# A nanobody against a helix-turn-helix protein

The target is a helix-turn-helix domain-containing protein from Actinomycetes, possibly a single domain of it: MLEQQYTPAEAAKIARRHVVTIRRDLVDKTLHGTQRVDGGRWLISEGCLSAYMAGAKCAHQAVTNVTPLRRSA

The starting binder is a nanobody (VHH): QVQLQESGGGLVQPGGSLRLSCAASGRISSNYLTSWFRQAPGKEREFVAVAYAGSGSTFYADSVQGRFTVSRDDAKNTVYLQMNSLKPEDTAVYYCAIYEPSSGGPGDQYWGQGTQVTVSA

The two are predicted to dock like this:
Amino acid sequence: MLEQQYTPAEAAKIARRHVVTIRRDLVDKTLHGTQRVDGGRWLISEGCLSAYMAGAKCAHQAVTNVTPLRRSA
Amino acid sequence: QVQLQESGGGLVQPGGSLRLSCAASGRISSNYLTSWFRQAPGKEREFVAVAYAGSGSTFYADSVQGRFTVSRDDAKNTVYLQMNSLKPEDTAVYYCAIYEPSSGGPGDQYWGQGTQVTVSA
Repeated sequence: MLEQQYTPAEAAKIARRHVVTIRRDLVDKTLHGTQRVDGGRWLISEGCLSAYMAGAKCAHQAVTNVTPLRRSA
Repeated sequence: QVQLQESGGGLVQPGGSLRLSCAASGRISSNYLTSWFRQAPGKEREFVAVAYAGSGSTFYADSVQGRFTVSRDDAKNTVYLQMNSLKPEDTAVYYCAIYEPSSGGPGDQYWGQGTQVTVSA
């Protein structure tokens, strides 16, 4: 089942952050989100918002990228 | 309009327990999420826990994982934060928050006034 999706304005309310901070953190990849087109609307999953608030990586960051804690041989 | 009132804070020894309560004065739809934040003097407010409606999913900050538990009692219209194995680092003002989603835009966020928790040897 798909997770609830949040806009930056909604995430800002939930996380008690200014929306400018949420948008900056999306660009910086501190908060994982998706856009359909470059410069388009951001969407943030429930899991990624929760991880962001807790200072951890979400499942989407693990799925999107190779696990960075392992050295390649 | 929902008004939130925290209670249950106080002074406790390290290793002790407290249960914070967050009583809502109005009706809350079943489709809301509850969160707890805390702020120590001179520090930034930090996330403690979130509980989502419907799914029942909960997430905790690493610093409190395994020690704190969020729950709610719908009959009393009250949300709880059970805090066990308290440490001096847990000293802060604790705030509850409720977010009610809206289909037409950002939902409503409600905040409590805060309750002081002090963990001192």

The site spans two helical stretches of the target. One presents K13 and I14, followed by R16 in a loop, and initially meets the binder's CDR1, CDR3 and framework. The other runs from E46 to A54 and meets CDR2 and framework residue F47.

Nothing here is measured in a laboratory: structures and outcomes alike are computed predictions. Residues are numbered sequentially along each chain, not by an antibody scheme. All mutations are in the binder, and each design is compared with its parent, the best design up to that point.

## The CDR contacts with the two helices

Binding-wise, the Y99D variant is predicted to be impaired. In the parent, Y99 of CDR3 packs against target K13 and I14; with aspartate, the complex has no reliable pose. A short carboxylate is probably a poor substitute for a broad ring against these side chains, even with a lysine nearby.

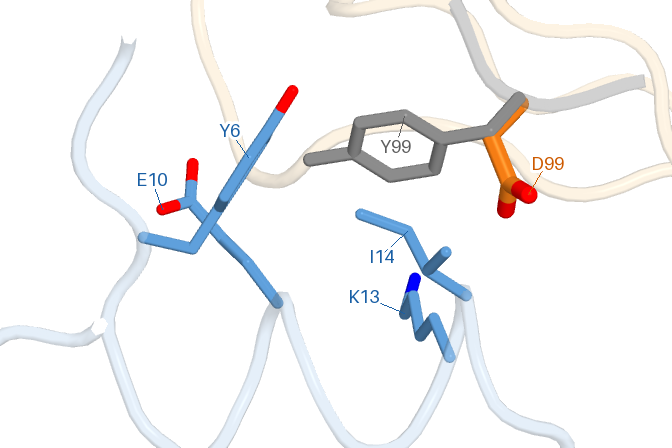
Y99D laid onto the parent's pose near target Y6, E10, K13 and I14, with the old side chain gray, the new one orange and target residues blue. In every panel, a dashed line is a polar contact in that particular model; the description keeps to bonds found in a majority of the models.

With L33P+Y52R in place, the target is expected to be engaged less well than by the parent. L33 in CDR1 rests on target I14, while Y52 in CDR2 packs on target Y6 and E46 and hydrogen-bonds to S50 and the E46 backbone. The variant cannot be placed with confidence, and this pair alone does not show which mutation is responsible.

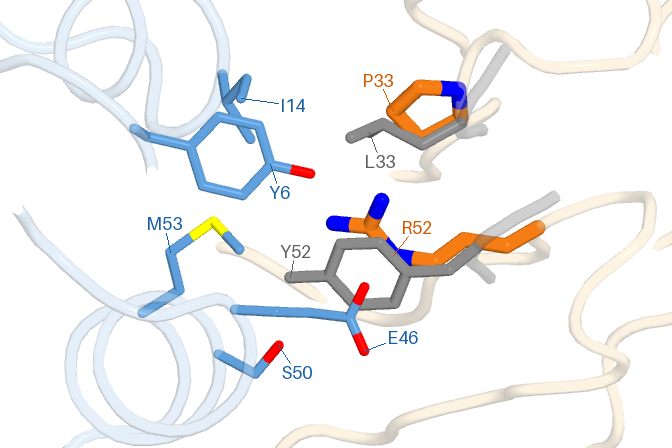
L33P+Y52R laid onto the parent's pose near target Y6, I14, E46, S50 and M53.

Y52R by itself also gives a worse predicted binder than the parent, again without a dependable pose. It therefore suffices for a loss, which leaves the effect of L33P unknown. Arginine could in principle pair with target E46, but a long, flexible cation apparently does not suit this space.

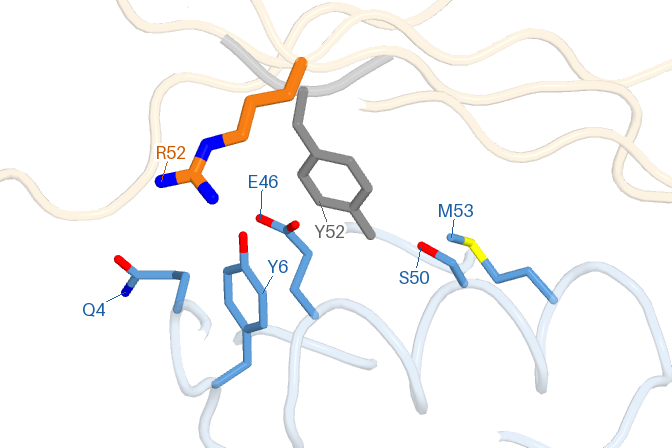
Y52R laid onto the parent's pose near target Q4, Y6, E46, S50 and M53.

Per the model, G107Y probably impairs recognition of the target. G107 in CDR3 hydrogen-bonds through its backbone to target K13, and the variant's position is uncertain. Glycine permits close approach and unusual backbone angles, either of which tyrosine may prevent.

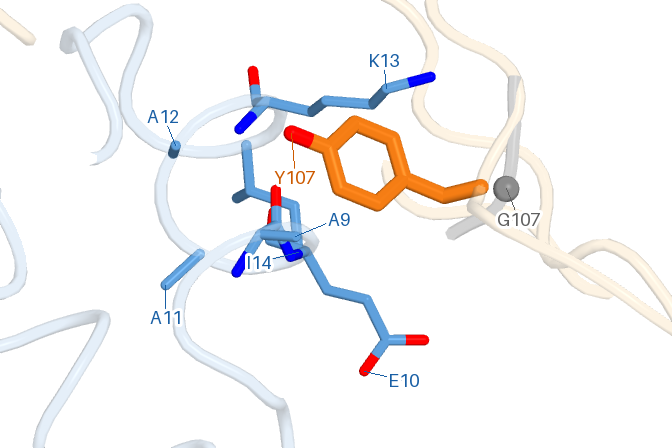
G107Y laid onto the parent's pose beside target residues A9 through I14.

The S57D change is predicted to hurt binding. S57 in CDR2 only grazes target E46, yet the variant has no settled pose. Repulsion between neighboring carboxylates is a plausible cause.

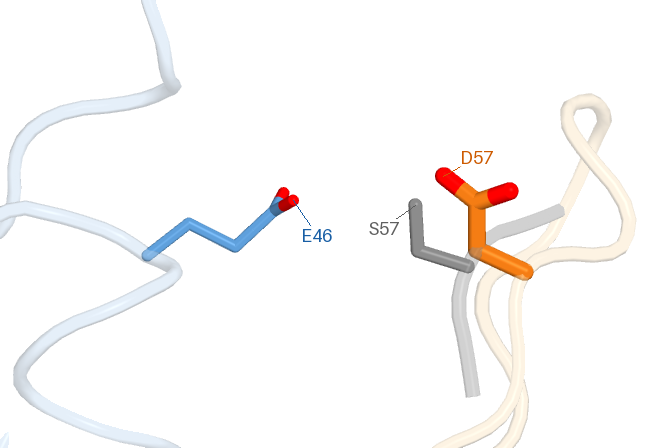
S57D laid onto the parent's pose beside target E46.

In predicted binding, the L33I variant is impaired. Isoleucine is as hydrophobic as the leucine that touches target I14, but no trustworthy arrangement emerges. It branches closer to the backbone, so shape may matter here as well as hydrophobicity.

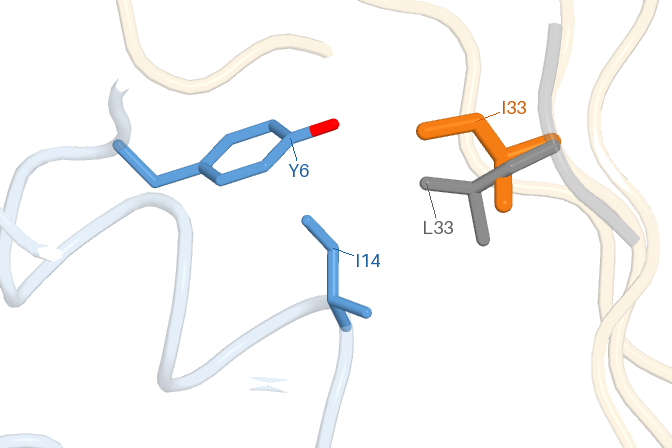
L33I laid onto the parent's pose near target Y6 and I14.

## CDR3 and the target's N-terminal segment

With P101K in place, the target is predicted to be engaged better than by the parent. P101 in CDR3 has no consistent contact. The lysine lies along target Q4 and Y6, hydrogen-bonds to the Q5 backbone and forms a salt bridge with E10, while binder Y99 gains packing on E10. Lysine seems well matched to this patch, offering a hydrocarbon stem for packing and a charged tip for polar partners. P101K is carried forward.

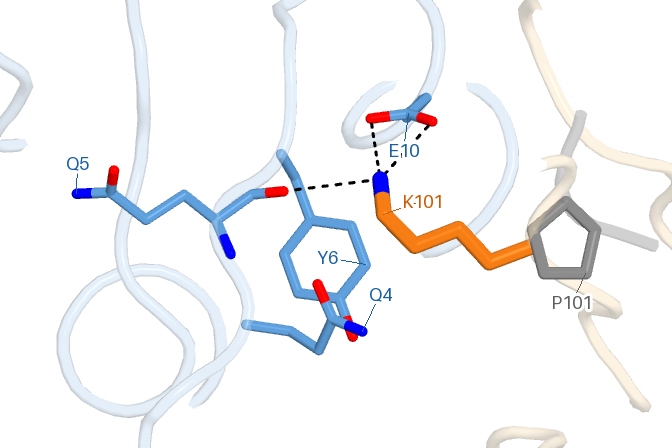
P101K with target Q4, Q5, Y6 and E10.

## CDR1 and CDR2 around target Y6 and E46

Toward this target, the Y52G+G54S variant is a better predicted binder than the parent. Glycine gives up the packing and hydrogen bonds of Y52 and scarcely reaches target E46. Binder position 54 trades a glancing contact with target M1 for one with E46.

The pose shifts: the backbone of binder A53 now hydrogen-bonds to target E46, V50 packs on target S50, and F37 on target R16. Meanwhile, the binder loses its S55 hydrogen bond to E46, L33 packing on I14 and Y99 packing on K13. Removing the ring may let CDR2 settle differently against the helix, although neither mutation can be credited alone. Both join the parent.

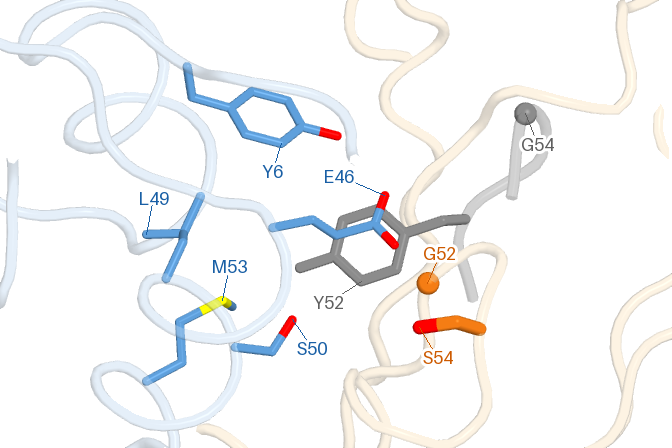
Y52G+G54S with target Y6, E46, L49, S50 and M53.

Per the model, L33N+G52L probably impairs recognition severely. Binder L33, which now packs on target Y6, becomes polar, and position 52 regains bulk beside target E46. No convincing pose results. Lost hydrophobic packing, crowding of CDR2 or both could account for it.

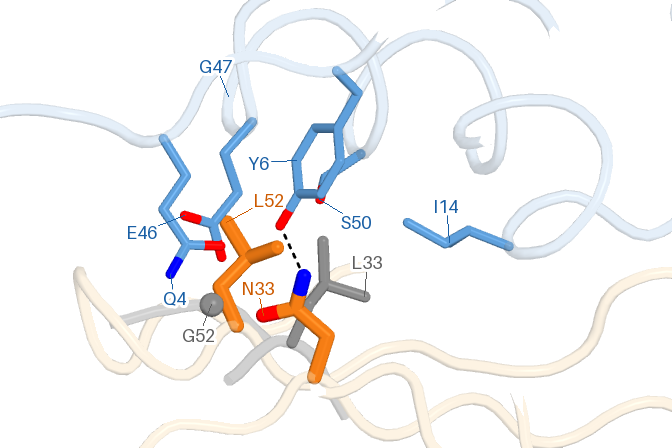
L33N+G52L with target Q4, Y6, I14, E46, G47 and S50.

The L33Q+G56W change is expected to hurt binding greatly. An amide again replaces the leucine against target Y6, and a large indole enters CDR2 where G56 just brushes target G47. The complex is poorly defined and the two effects cannot be separated, though every design that replaces L33 has fallen below its parent.

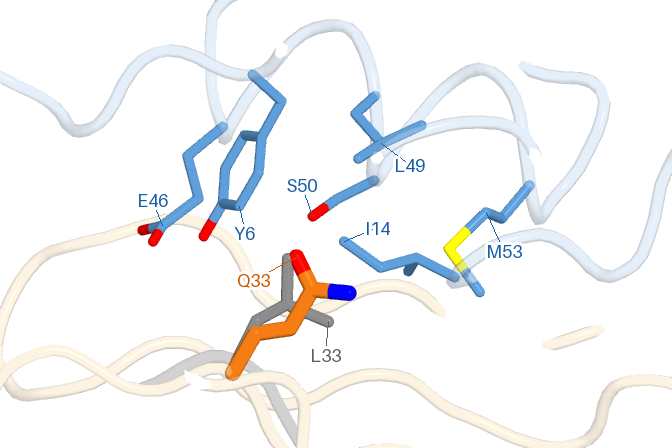
L33Q laid onto the parent's pose near target Y6, I14, E46, L49, S50 and M53.

## The aromatic contacts and their neighbors

Binding-wise, Y99D on the current parent is predicted to be impaired. By now Y99 packs on target Y6, E10 and I14 and hydrogen-bonds to E10. Aspartate keeps only the I14 contact and adds a salt bridge to target R16. Binder R45 stops packing on R16, and G107 loses a backbone hydrogen bond to target E10. One new ion pair apparently cannot repay the loss of the tyrosine's several contacts.

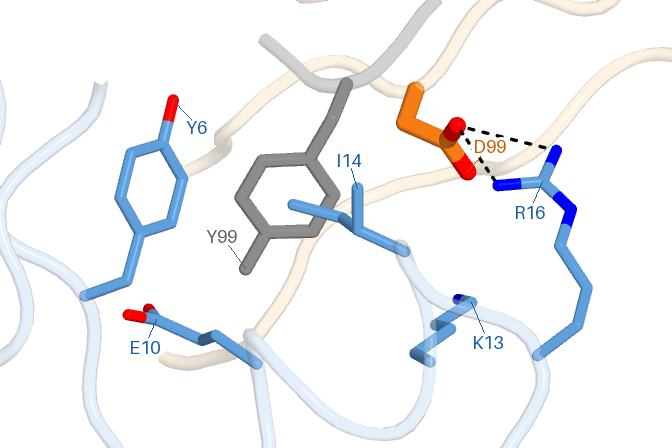
Y99D with target Y6, E10, K13, I14 and R16.

With G52F+Q109L in place, the target is engaged far worse in the prediction than by the parent. F52 packs on target Y6, E46 and S50, while L109 in CDR3 touches target K13 much as glutamine does. The pose moves. Binder S54 and S55 gain hydrogen bonds to target E46, and L33 regains I14, but A53 and S57 lose their hydrogen bonds to E46, and S57 its packing there too. The ring may displace CDR2 from a better arrangement, although Q109L could share the blame.

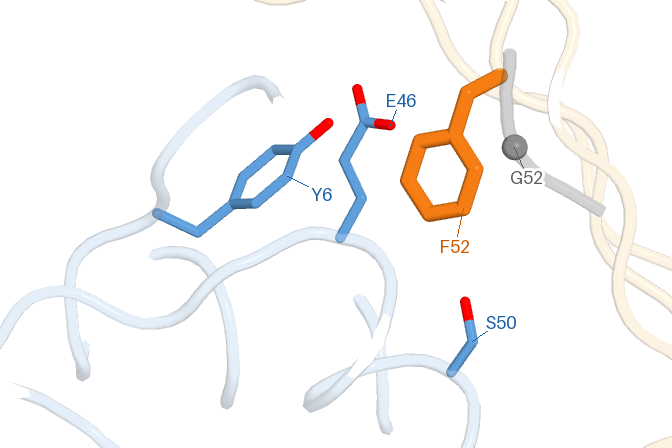
G52F with target Y6, E46 and S50.

The Y99L variant is computed to be a far worse binder than the parent. Leucine still packs on target Y6, E10 and I14, and binder L33 even gains contacts with target I14, E46 and L49. What disappears is the hydrogen bond to E10. Taken with Y99D, this suggests that the position needs tyrosine's combination of a flat ring and a hydroxyl, and that hydrophobic contact alone is insufficient.

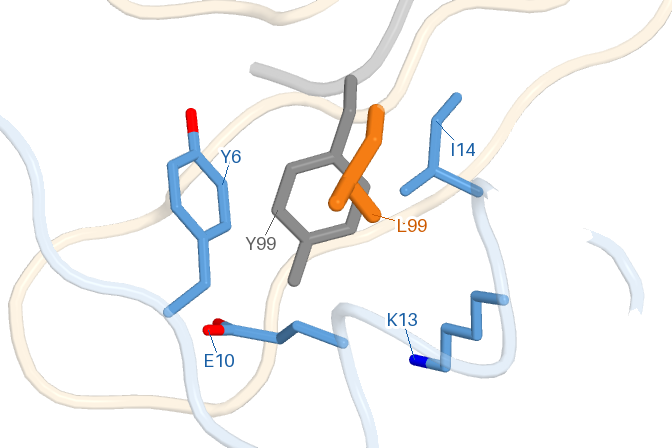
Y99L with target Y6, E10, K13 and I14.

Per the model, F59L probably weakens recognition. F59 in CDR2 covers target S50, A51, A54 and A56. Leucine keeps the first three but misses A56, and binder Q109 loses its packing on target K13. A surface of such small side chains is probably better covered by a wide ring.

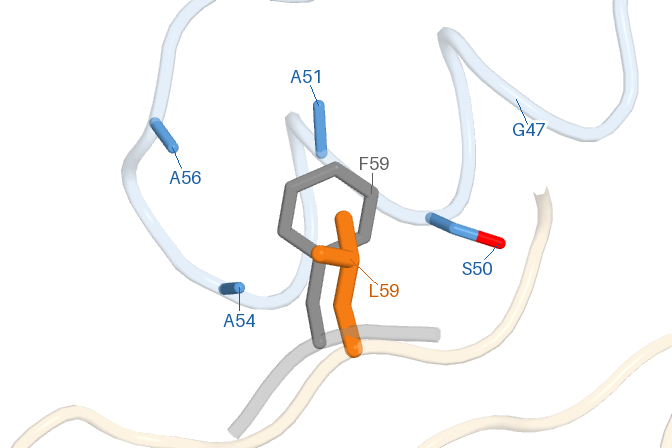
F59L with target G47, S50, A51, A54 and A56.

## Small side chains in and beside the E46 contact

The binder's A53S change is predicted to be roughly neutral for binding. Serine retains the backbone hydrogen bond to target E46 and adds another through its hydroxyl. The extra bond may merely replace bonds that both groups would make with water. The parent keeps A53.

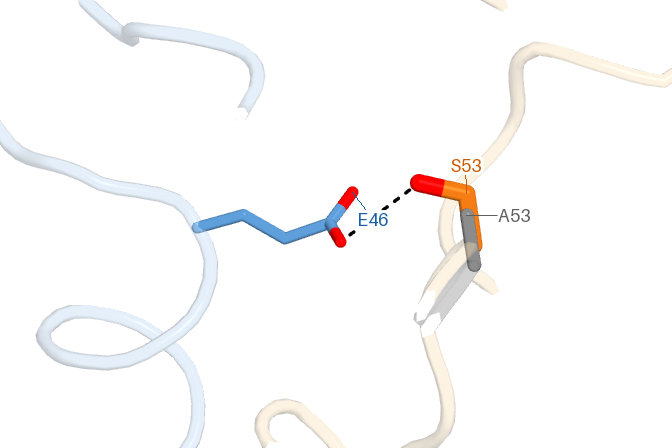
A53S with target E46.

Binding-wise, the T34G variant is predicted to be improved. Neither threonine nor glycine at this CDR1 position touches the target consistently, so the effect appears indirect. Neighboring L33 gains packing on target I14 and E46, and Y99 regains target K13. Glycine may give the backbone freedom to seat these side chains better. T34G is carried forward.

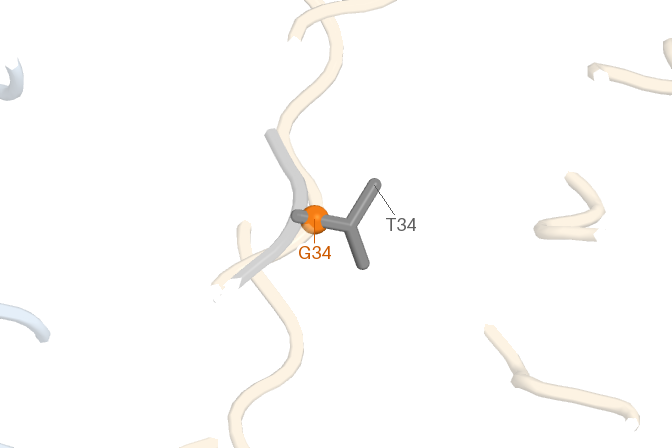
T34G, with no target residue close enough to be drawn.

With S57A in place, the target is expected to be engaged far worse than by the parent. Binder S57 packs on target E46 and hydrogen-bonds to it, while its backbone bonds to target S50. Alanine holds none of these contacts. The pose shifts, with binder N31 losing its packing on target Q4, and L33 on I14 and E46. Together with S57D, this suggests that a small, uncharged hydrogen-bond donor here helps anchor the whole binder.

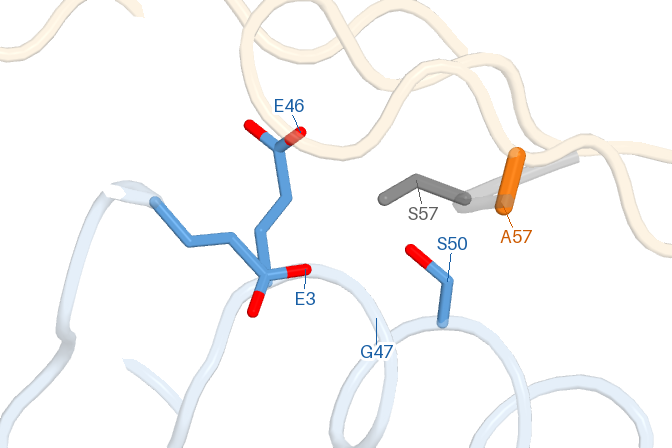
S57A with target E3, E46, G47 and S50.

## The assembled interface

The best design overall carries T34G+Y52G+G54S+P101K: QVQLQESGGGLVQPGGSLRLSCAASGRISSNYLGSWFRQAPGKEREFVAVAGASSGSTFYADSVQGRFTVSRDDAKNTVYLQMNSLKPEDTAVYYCAIYEKSSGGPGDQYWGQGTQVTVSA

It is predicted to bind far better than the starting nanobody, with moderate confidence in the modelled interface.

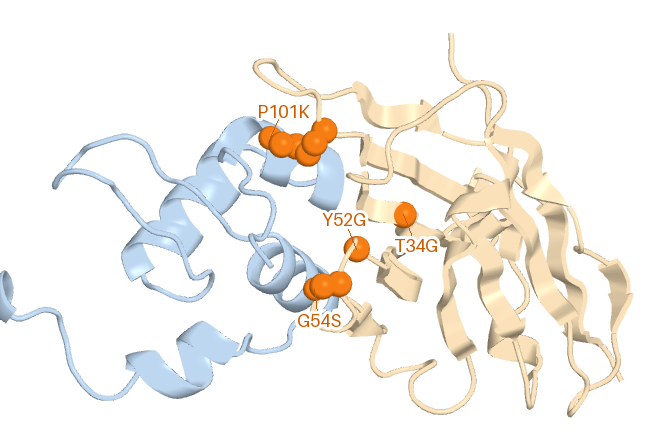
The whole final complex, with the target pale blue, the binder pale orange and the side chains that differ from the start shown as orange spheres.

## What this target wants from a binder

Around target E10, the predictions favor a tyrosine and a lysine. Binder Y99 spans target Y6, E10, K13 and I14 and hydrogen-bonds to E10, while K101 pairs with the same glutamate and reaches Q4 and Q5. Next to them, leucine is the preferred residue at binder position 33, bridging target Y6, I14 and E46, and it appears to sit better with glycine at 34.

Along the target's E46 helix, they favor a compact CDR2 with neutral hydrogen-bond donors: serine at 57, the backbone of alanine or serine at 53, and G52 together with S54. Aromatic F59 covers the small residues further along. Framework F47 on target M53 and A54, and F37, R45 and W111 around target R16, complete the interface, though their importance is untested.

The predictions disfavor aspartate or leucine at binder position 99, aspartate or alanine at 57, isoleucine at 33, leucine at 59, arginine at 52 and tyrosine at 107. Polar residues at 33 and renewed bulk at 52 or 56 also look unfavorable, but were tried only in pairs. An added salt bridge or hydrogen bond is no guarantee of a predicted gain, and is best judged by what happens to the contacts around it.